# Fitting a nanobody to a charged helical surface

How do you grip a protein surface where a few nonpolar side chains lie among many charges? The helices of this DUF2564 family protein present a tyrosine, isoleucines and a leucine amid glutamates, a lysine and an arginine. A binder has to cover the greasy parts while leaving each charge either a partner or access to water.

The target sequence is: MAEHSDTSWKNDHPSTLLSNSVQRADHAVKQAMSNPVETAIEQAYNSIEHTENALLHAEHQQENMDTVEQNKQQLERMKQQLREV

The starting binder, a 125-residue nanobody, is: QVQLQESGGGLVQPGGSLRLSCAASGFNSRTRIMGWFRQAPGKEREFVAASISLLEITNYADSVKGRFTISTDNAKNTVYLQMNSLNSGDTAVYYCAAAKPLRNRLPNSGGYDYWGQGTQVTVSS

Backbone model:
Amino acid sequence: MAEHSDTSWKNDHPSTLLSNSVQRADHAVKQAMSNPVETAIEQAYNSIEHTENALLHAEHQQENMDTVEQNKQQLERMKQQLREV
Amino acid sequence: QVQLQESGGGLVQPGGSLRLSCAASGFNSRTRIMGWFRQAPGKEREFVAASISLLEITNYADSVKGRFTISTDNAKNTVYLQMNSLNSGDTAVYYCAAAKPLRNRLPNSGGYDYWGQGTQVTVSS
């Protein structure tokens, strides 16, 4: 019997999880910018916090660092957008 | 339920240092605005320092700039106030406070929803 995992493990890579979290946070920040009600603003903050945690994990692994750095820059841009809401 | 507990106050000589801690519990995330206020006897409570850690925003009262530093340890849900070069004007009860970051502004005292019990700092020669 084969004991190894297939390539499906790559979808759980910290850099992939970070990219997905950035995409979700971008949606939440844009919603808060468009309609700045309390729940939208809280969701944007929670999404950015989740993305910060994903960034820490991806940086710890030190793999795919070009992608990690691109997402880190996007995260900083989203924080700047939220500062102006 | 949200709770804030200050610690680290005490008696210190002029020129000395103290580090205050504020342990926060009951919050869903670390996205809160955290602030430090102080109240000397016979005076109104005054702003000392505040931060939104997630957005890397800090602000200080003019009277403490360069002497006090606010910082956080997110793993412990704790905010700190490092107080250096203390003088008698710093004698007060220091309060930790927390607010939701709904306006991306560091509110004055009226905008904070949660308050600790306070810790006494006494600077005397």
């Amino acid at each position: 019997m084969a004991e190894h995992s297939d390539t499906s493990w790559k979808n759980d890579h910290p850099s992939t999880l970070l990219s997905n979290s950035v995409q979700r946070a971008d949606h939440a920040v844009k919603q808060a910018m468009s309609n700045p009600v309390e729940t939208a603003i809280e969701q944007a903050y929670n999404s950015i916090e989740h993305t910060e945690n994903a960034l820490l994990h991806a940086e710890h692994q030190q793999e795919n660092m070009d992608t990690v750095e691109q997402n880190k820059q996007q995260l900083e841009r989203m924080k700047q957008q939220l500062r102006e809401v | 339920q949200v709770q804030l507990q200050e610690s680290g106050g005490g008696l210190v000589q002029p020129g000395g240092s103290l580090r205050l801690s504020c342990a926060a519990s009951g919050f869903n995330s670390r996205t809160r605005i955290m602030g430090w206020f102080r109240q000397a006897p016979g005076k109104e409570r005054e702003f000392v320092a505040a931060s939104i850690s997630l957005l890397e925003i800090t602000n200080y009262a003019d009277s403490v700039k360069g002497r006090f530093t606010i910082s956080t340890d997110n793993a412990k849900n704790t905010v700190y106030l490092q107080m250096n070069s203390l003088n008698s004007g710093d004698t007060a009860v220091y309060y930790c406070a927390a607010a939701k970051p709904l306006r991306n502004r560091l509110p004055n005292s009226g905008g904070y929803d949660y308050w600790g019990q306070g810790t006494q700092v006494t600077v005397s020669s």

Residues are numbered sequentially along each chain, not by an antibody scheme. All structures and outcomes here are computed predictions, with no experimental check.

At the start, the binder's CDR1 loop meets target E49 and E52, CDR2 covers target Y45 and reaches R83, and CDR3 extends to the target's E38 and E42. Each variant is built on the best design so far, the reference, and compared with it.

## The rim beside the target's R83

What do I57F and R103G do together? The calculation finds them roughly neutral, and the reference stays. Binder I57 in CDR2 rests against target R83, which phenylalanine only grazes. In CDR3, R103 has a faint contact with target V85, and glycine adds similarly faint ones with I41 and Y45. These small losses and gains may cancel.

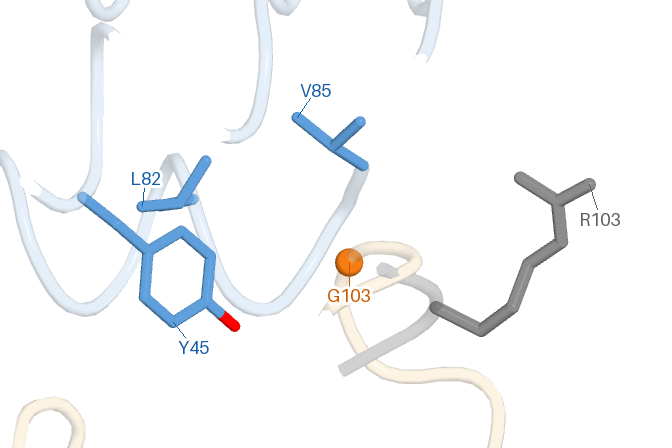
R103G is shown near target Y45, L82 and V85, with the old side chain in gray, the new in orange and target residues in blue. Throughout, dashed lines are the polar contacts of just the one model drawn; the text follows the consensus of the predictions, so the two can differ.

## The nonpolar patch around the target's Y45

How does L54W fare with L102G? The pair is predicted to be harmful. Binder L54 lies against target Y45 and I48, while L102 touches target E38. The variant has no reliable placement, so its contacts are unknown, but tryptophan may be too bulky for leucine's spot.

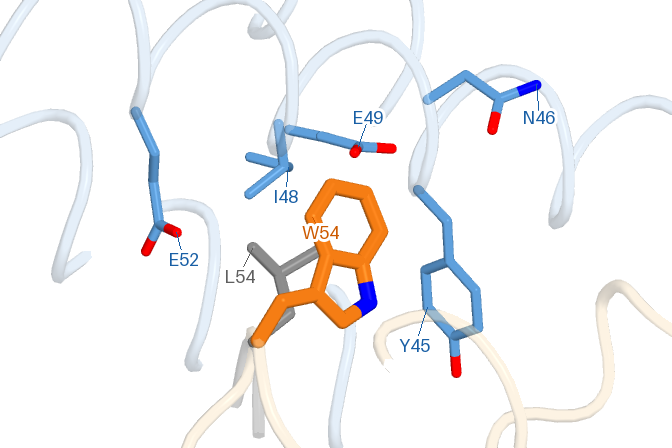
L54W is shown with target Y45, I48, E49 and E52.

What about L55W with I57V? Predicted affinity is lower, and the docking becomes uncertain. Binder L55 nestles among target Y45, K79 and R83, its backbone hydrogen-bonding to R83, which I57 also touches. A large ring could displace that backbone, while the shorter valine could lose reach.

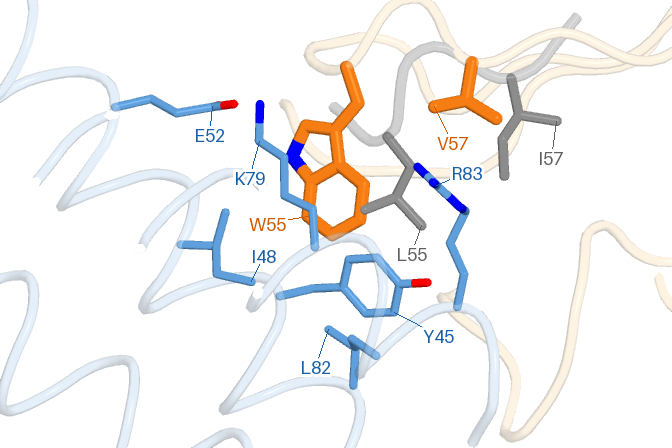
L55W and I57V appear beside target Y45, K79, L82 and R83.

What happens with T31F and L54Q? The calculation disfavors them and settles on no clear arrangement. Binder T31 fits against target Y45 and E49, where phenylalanine would need much more room. Glutamine at 54 would bring a polar amide to the Y45 and I48 surface. Either could be responsible.

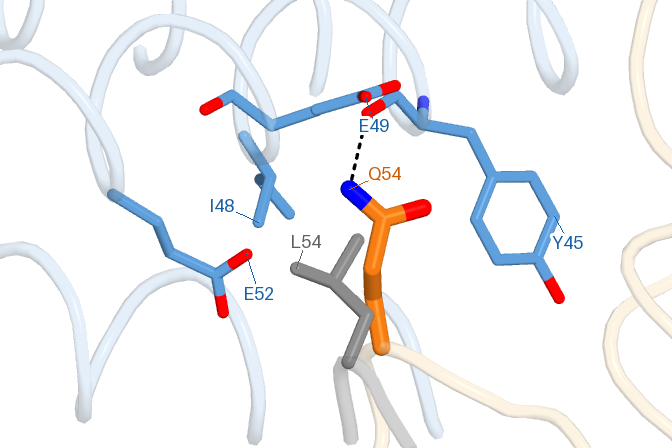
L54Q is drawn with target Y45, I48, E49 and E52.

## Polar contacts and their neighbors

How do S29E and N104S compare with the reference? This variant is less likely to bind, by the model, which cannot place it with confidence. Binder S29 hydrogen-bonds to target E49, so glutamate would bring two acids together. Binder N104 bonds to the backbone of target R83, which serine may be too short to reach.

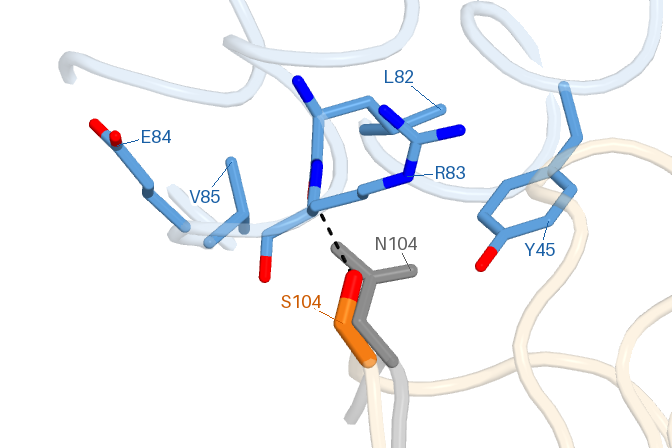
N104S is shown near target R83, E84 and V85.

What follows from S29G, I52V and L54N? Together they are predicted to be harmful, leaving the binding geometry unresolved. Glycine removes the hydroxyl that binder S29 offers target E49. Binder I52 and L54 both cover target Y45, and a smaller valine beside a polar asparagine would plausibly cover it less well.

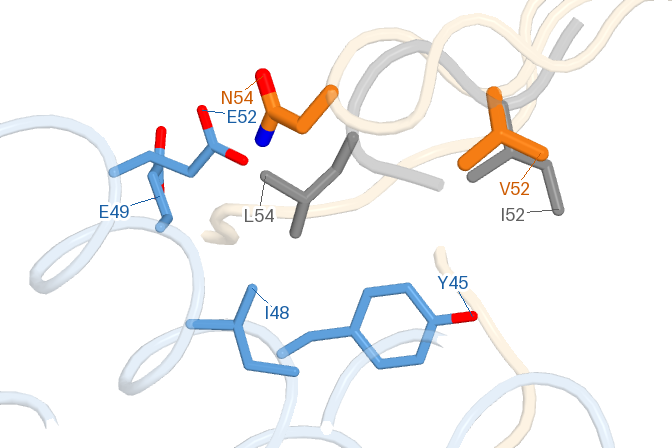
L54N and I52V are laid onto the earlier design's pose, near target Y45 and I48.

Where do R30E and P101T lead? Predicted affinity drops, and no dependable complex emerges. Binder R30 forms salt bridges with target E49 and E52, so reversing its charge would turn attraction into repulsion. Threonine also removes the proline ring that leans on target Y45 and probably stiffens CDR3.

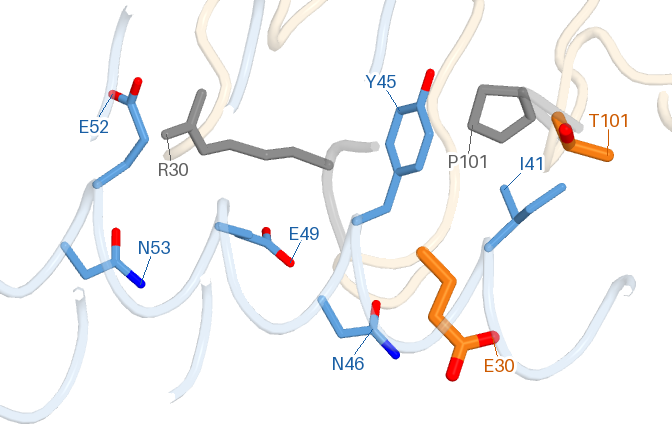
P101T and R30E are overlaid on the earlier design's pose, with target Y45, E49 and E52.

What is the effect of L55Q, K100H and N104R? The trio is disfavored by the calculation, and its position on the target is unclear. Binder K100 pairs with target E38 and E42, a job that a mostly neutral histidine should do poorly. Glutamine makes L55's contact with target Y45 polar, and arginine at 104 would put a positive charge beside target R83.

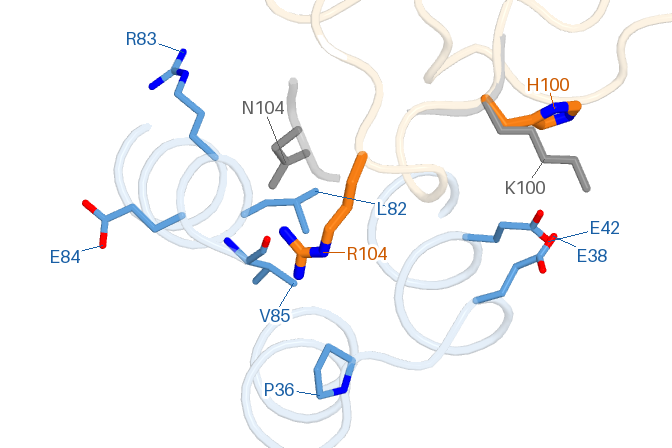
K100H and N104R are superimposed on the earlier design's pose, near target E38, E42 and R83.

## CDR3 and the adjoining loops

What comes of I57L with R103G? The pair is predicted to be helpful and becomes the reference. Leucine at 57 gives up steady contact with target R83, but G103 makes a backbone hydrogen bond to target Y45, perhaps through glycine's flexibility. Binder N28 gains a hydrogen bond to target E49, while R30 comes near the like-charged target K79. The earlier I57F variant also carried G103, so leucine appears preferable to phenylalanine here, though its contacts do not show why.

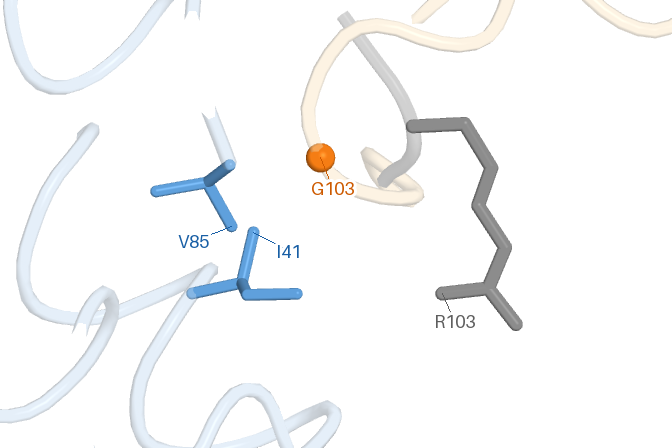
R103G is shown with target I41 and V85.

How does this reference respond to R32F, I52Y and N104Q? Predicted affinity is far lower, with no trustworthy pose. Binder R32 has no steady target contact to lose. Tyrosine at 52 could crowd target Y45, however, and the longer glutamine could upset N104's hydrogen bonds to the backbone of target R83 and V85.

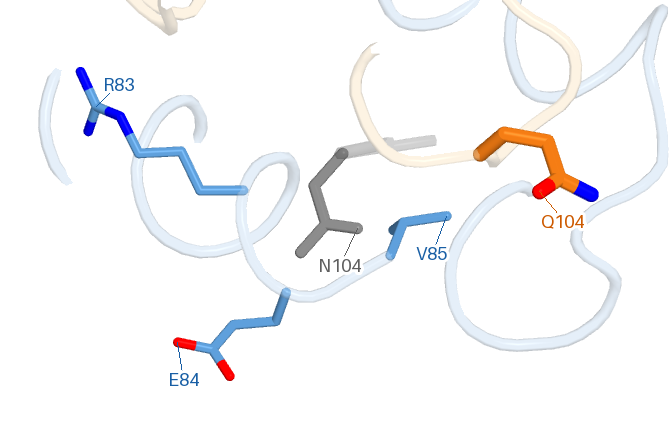
N104Q is laid onto the earlier design's pose, beside target R83, E84 and V85.

What do E56D, L102G and G103R bring? The calculation favors them, and all are carried forward. Binder position 56 only skims target R83 before and after, as 102 does target I41. The restored R103 trades glycine's hydrogen bond to target Y45 for contact with target P36. Binder L57 now rests against target R83, while K100 loses its salt bridge to target E42. The loops may be settling differently, but no single change can take the credit.

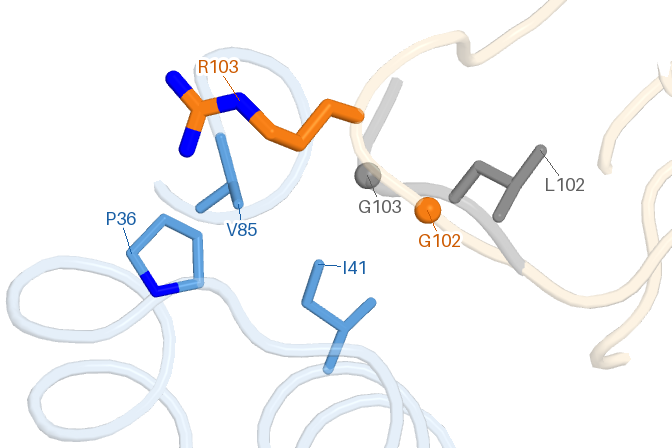
G103R and L102G appear with target P36, I41 and V85.

## CDR2 and the contacts flanking it

What happens when R30N accompanies L54F? The variant is much less likely to bind, by the model, and finds no convincing fit. Asparagine cannot keep binder R30's salt bridge to target E52, even if it relieves repulsion from target K79. Binder L54 now touches target Y45, I48 and E49, a niche that may not suit a flat ring.

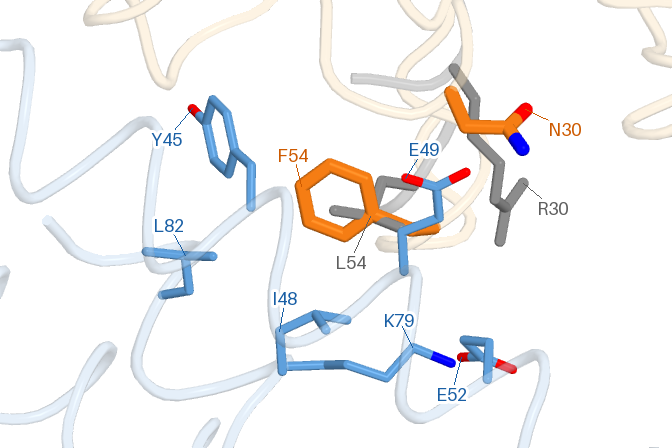
L54F and R30N are shown near target Y45, I48, E52 and K79.

How about L54V with K100L? These are predicted to be very harmful, and the modelled placement is unreliable. Binder K100 by now only brushes target E38, so it has little direct contact to lose. That casts suspicion on valine, which is nonpolar but may be too short to span target Y45 and I48 as leucine does.

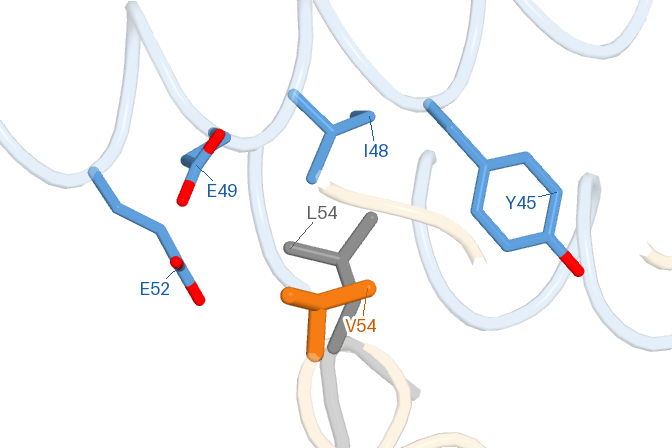
L54V is overlaid on the earlier design's pose, with target Y45, I48 and E49.

What do I52Q and D56N make of the interface? They are predicted to be harmless but offer no clear gain, so the reference stays. Binder Q52 lies against target Y45 as isoleucine does, and N56, like aspartate, hardly meets target R83. Binder P101 picks up target E42, and R30 is no longer close to target K79. Position 52 apparently accepts a polar side chain that keeps the contact.

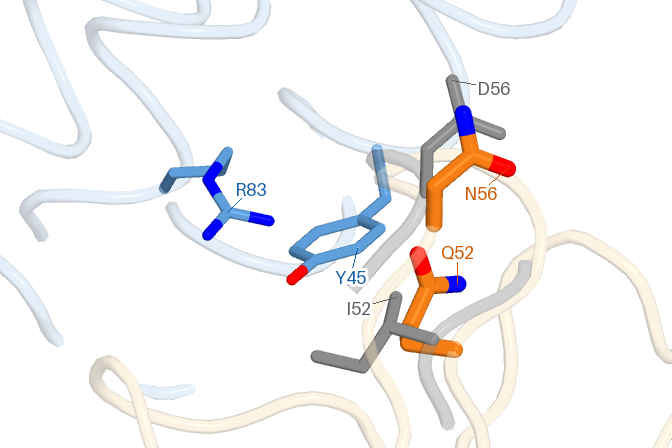
I52Q and D56N are drawn beside target Y45 and R83.

How do D56W and L57F fare? The calculation strongly disfavors them and gives no firm docking. Binder D56 sits at the fringe of target R83, and L57 lies against it. Phenylalanine at 57 is tolerated in an earlier variant, so the trouble may be the tryptophan, or two neighboring rings competing for room.

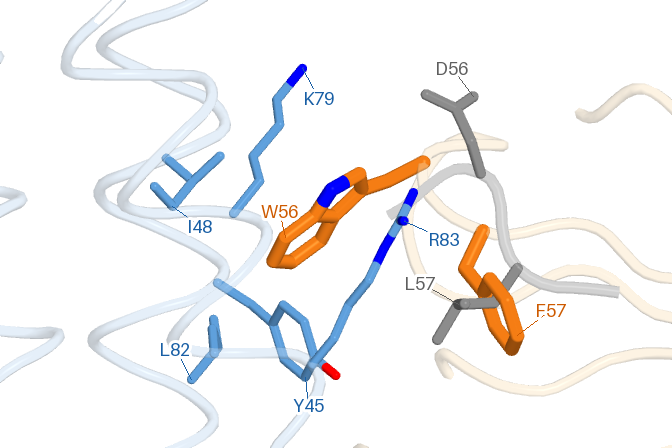
D56W and L57F are shown with target K79, L82 and R83.

What results from N28D, T31N and L54A? Predicted affinity falls sharply, and the complex is poorly defined. Binder N28 hydrogen-bonds to target E49, which would likely repel aspartate. Asparagine alters T31's fit against target Y45 and E49, and alanine strips away most of the leucine covering Y45 and I48.

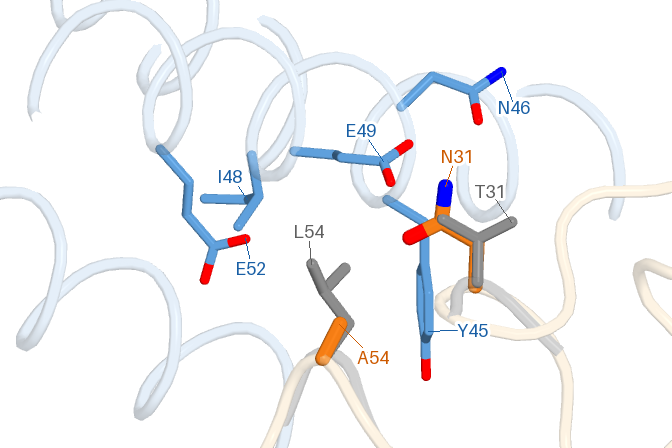
L54A and T31N are laid onto the earlier design's pose, near target Y45, I48 and E49.

And R30G, L54G and R105W? By the model, binding is far less likely, with no credible orientation. The glycines remove binder R30's salt bridge to target E52 and L54's whole side chain, and may loosen both loops. Tryptophan replaces binder R105, which in this reference touches target R83 and hydrogen-bonds to its backbone.

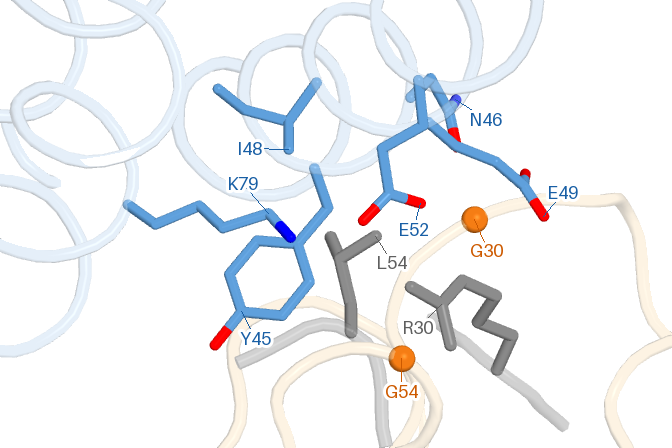
L54G and R30G are superimposed on the earlier design's pose, with target Y45, I48 and E52.

What do R32Y and L57I do? The pair is predicted to be helpful and becomes the reference. Binder R32 has by this point acquired a salt bridge to target E42, whereas tyrosine makes no steady target contact. Isoleucine at 57 lies against target R83 just as leucine does. These contacts do not explain the gain.

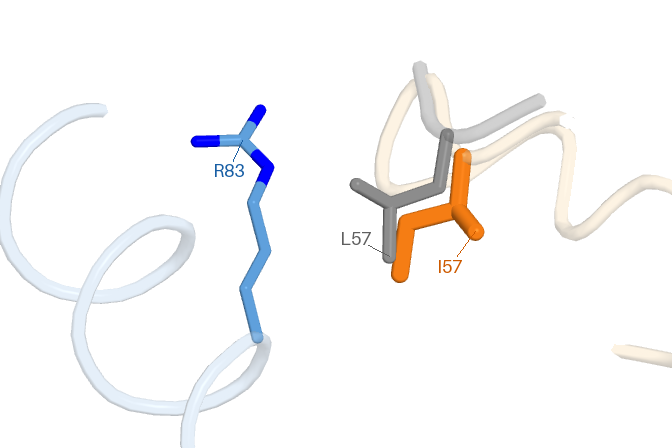
L57I is shown beside target R83.

## The whole interface

That last variant is the best overall, strongly favored over the start by the calculation, although its predicted interface is only moderately confident. Positions 57 and 103 have returned to their original residues, leaving R32Y, E56D and L102G as the net changes.

The final sequence is: QVQLQESGGGLVQPGGSLRLSCAASGFNSRTYIMGWFRQAPGKEREFVAASISLLDITNYADSVKGRFTISTDNAKNTVYLQMNSLNSGDTAVYYCAAAKPGRNRLPNSGGYDYWGQGTQVTVSS

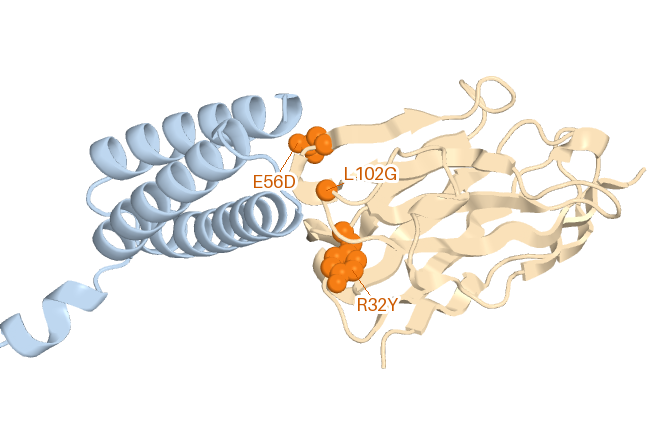
The final complex has the target in pale blue, the binder in pale orange and side chains that differ from the start as orange spheres.

## What this target wants

The predictions favor nonpolar side chains of moderate size around target Y45, supplied by binder I52, L54, L55 and P101. L54 also covers target I48, and L55 reaches target K79, L82 and R83. Every variant replacing L54 is disfavored, whether the newcomer is larger, smaller or polar, though each carries other changes too. Position 52 seems more forgiving, accepting glutamine.

Around that patch, the favored design complements the target's charges. Binder N28 hydrogen-bonds to target E49, with the compact T31 alongside, and R30 pairs with target E52. Target R83 receives a salt bridge from binder D56, a backbone hydrogen bond from L55 and nonpolar contact from I57. The starting salt bridges to target E38 and E42 appear dispensable, since the final design has neither.

With the caution that no change is tested alone, the predictions argue against acidic binder residues facing target E49 and E52, against bulky rings at binder positions 54 to 56, and against trading away the leucines that cover target Y45.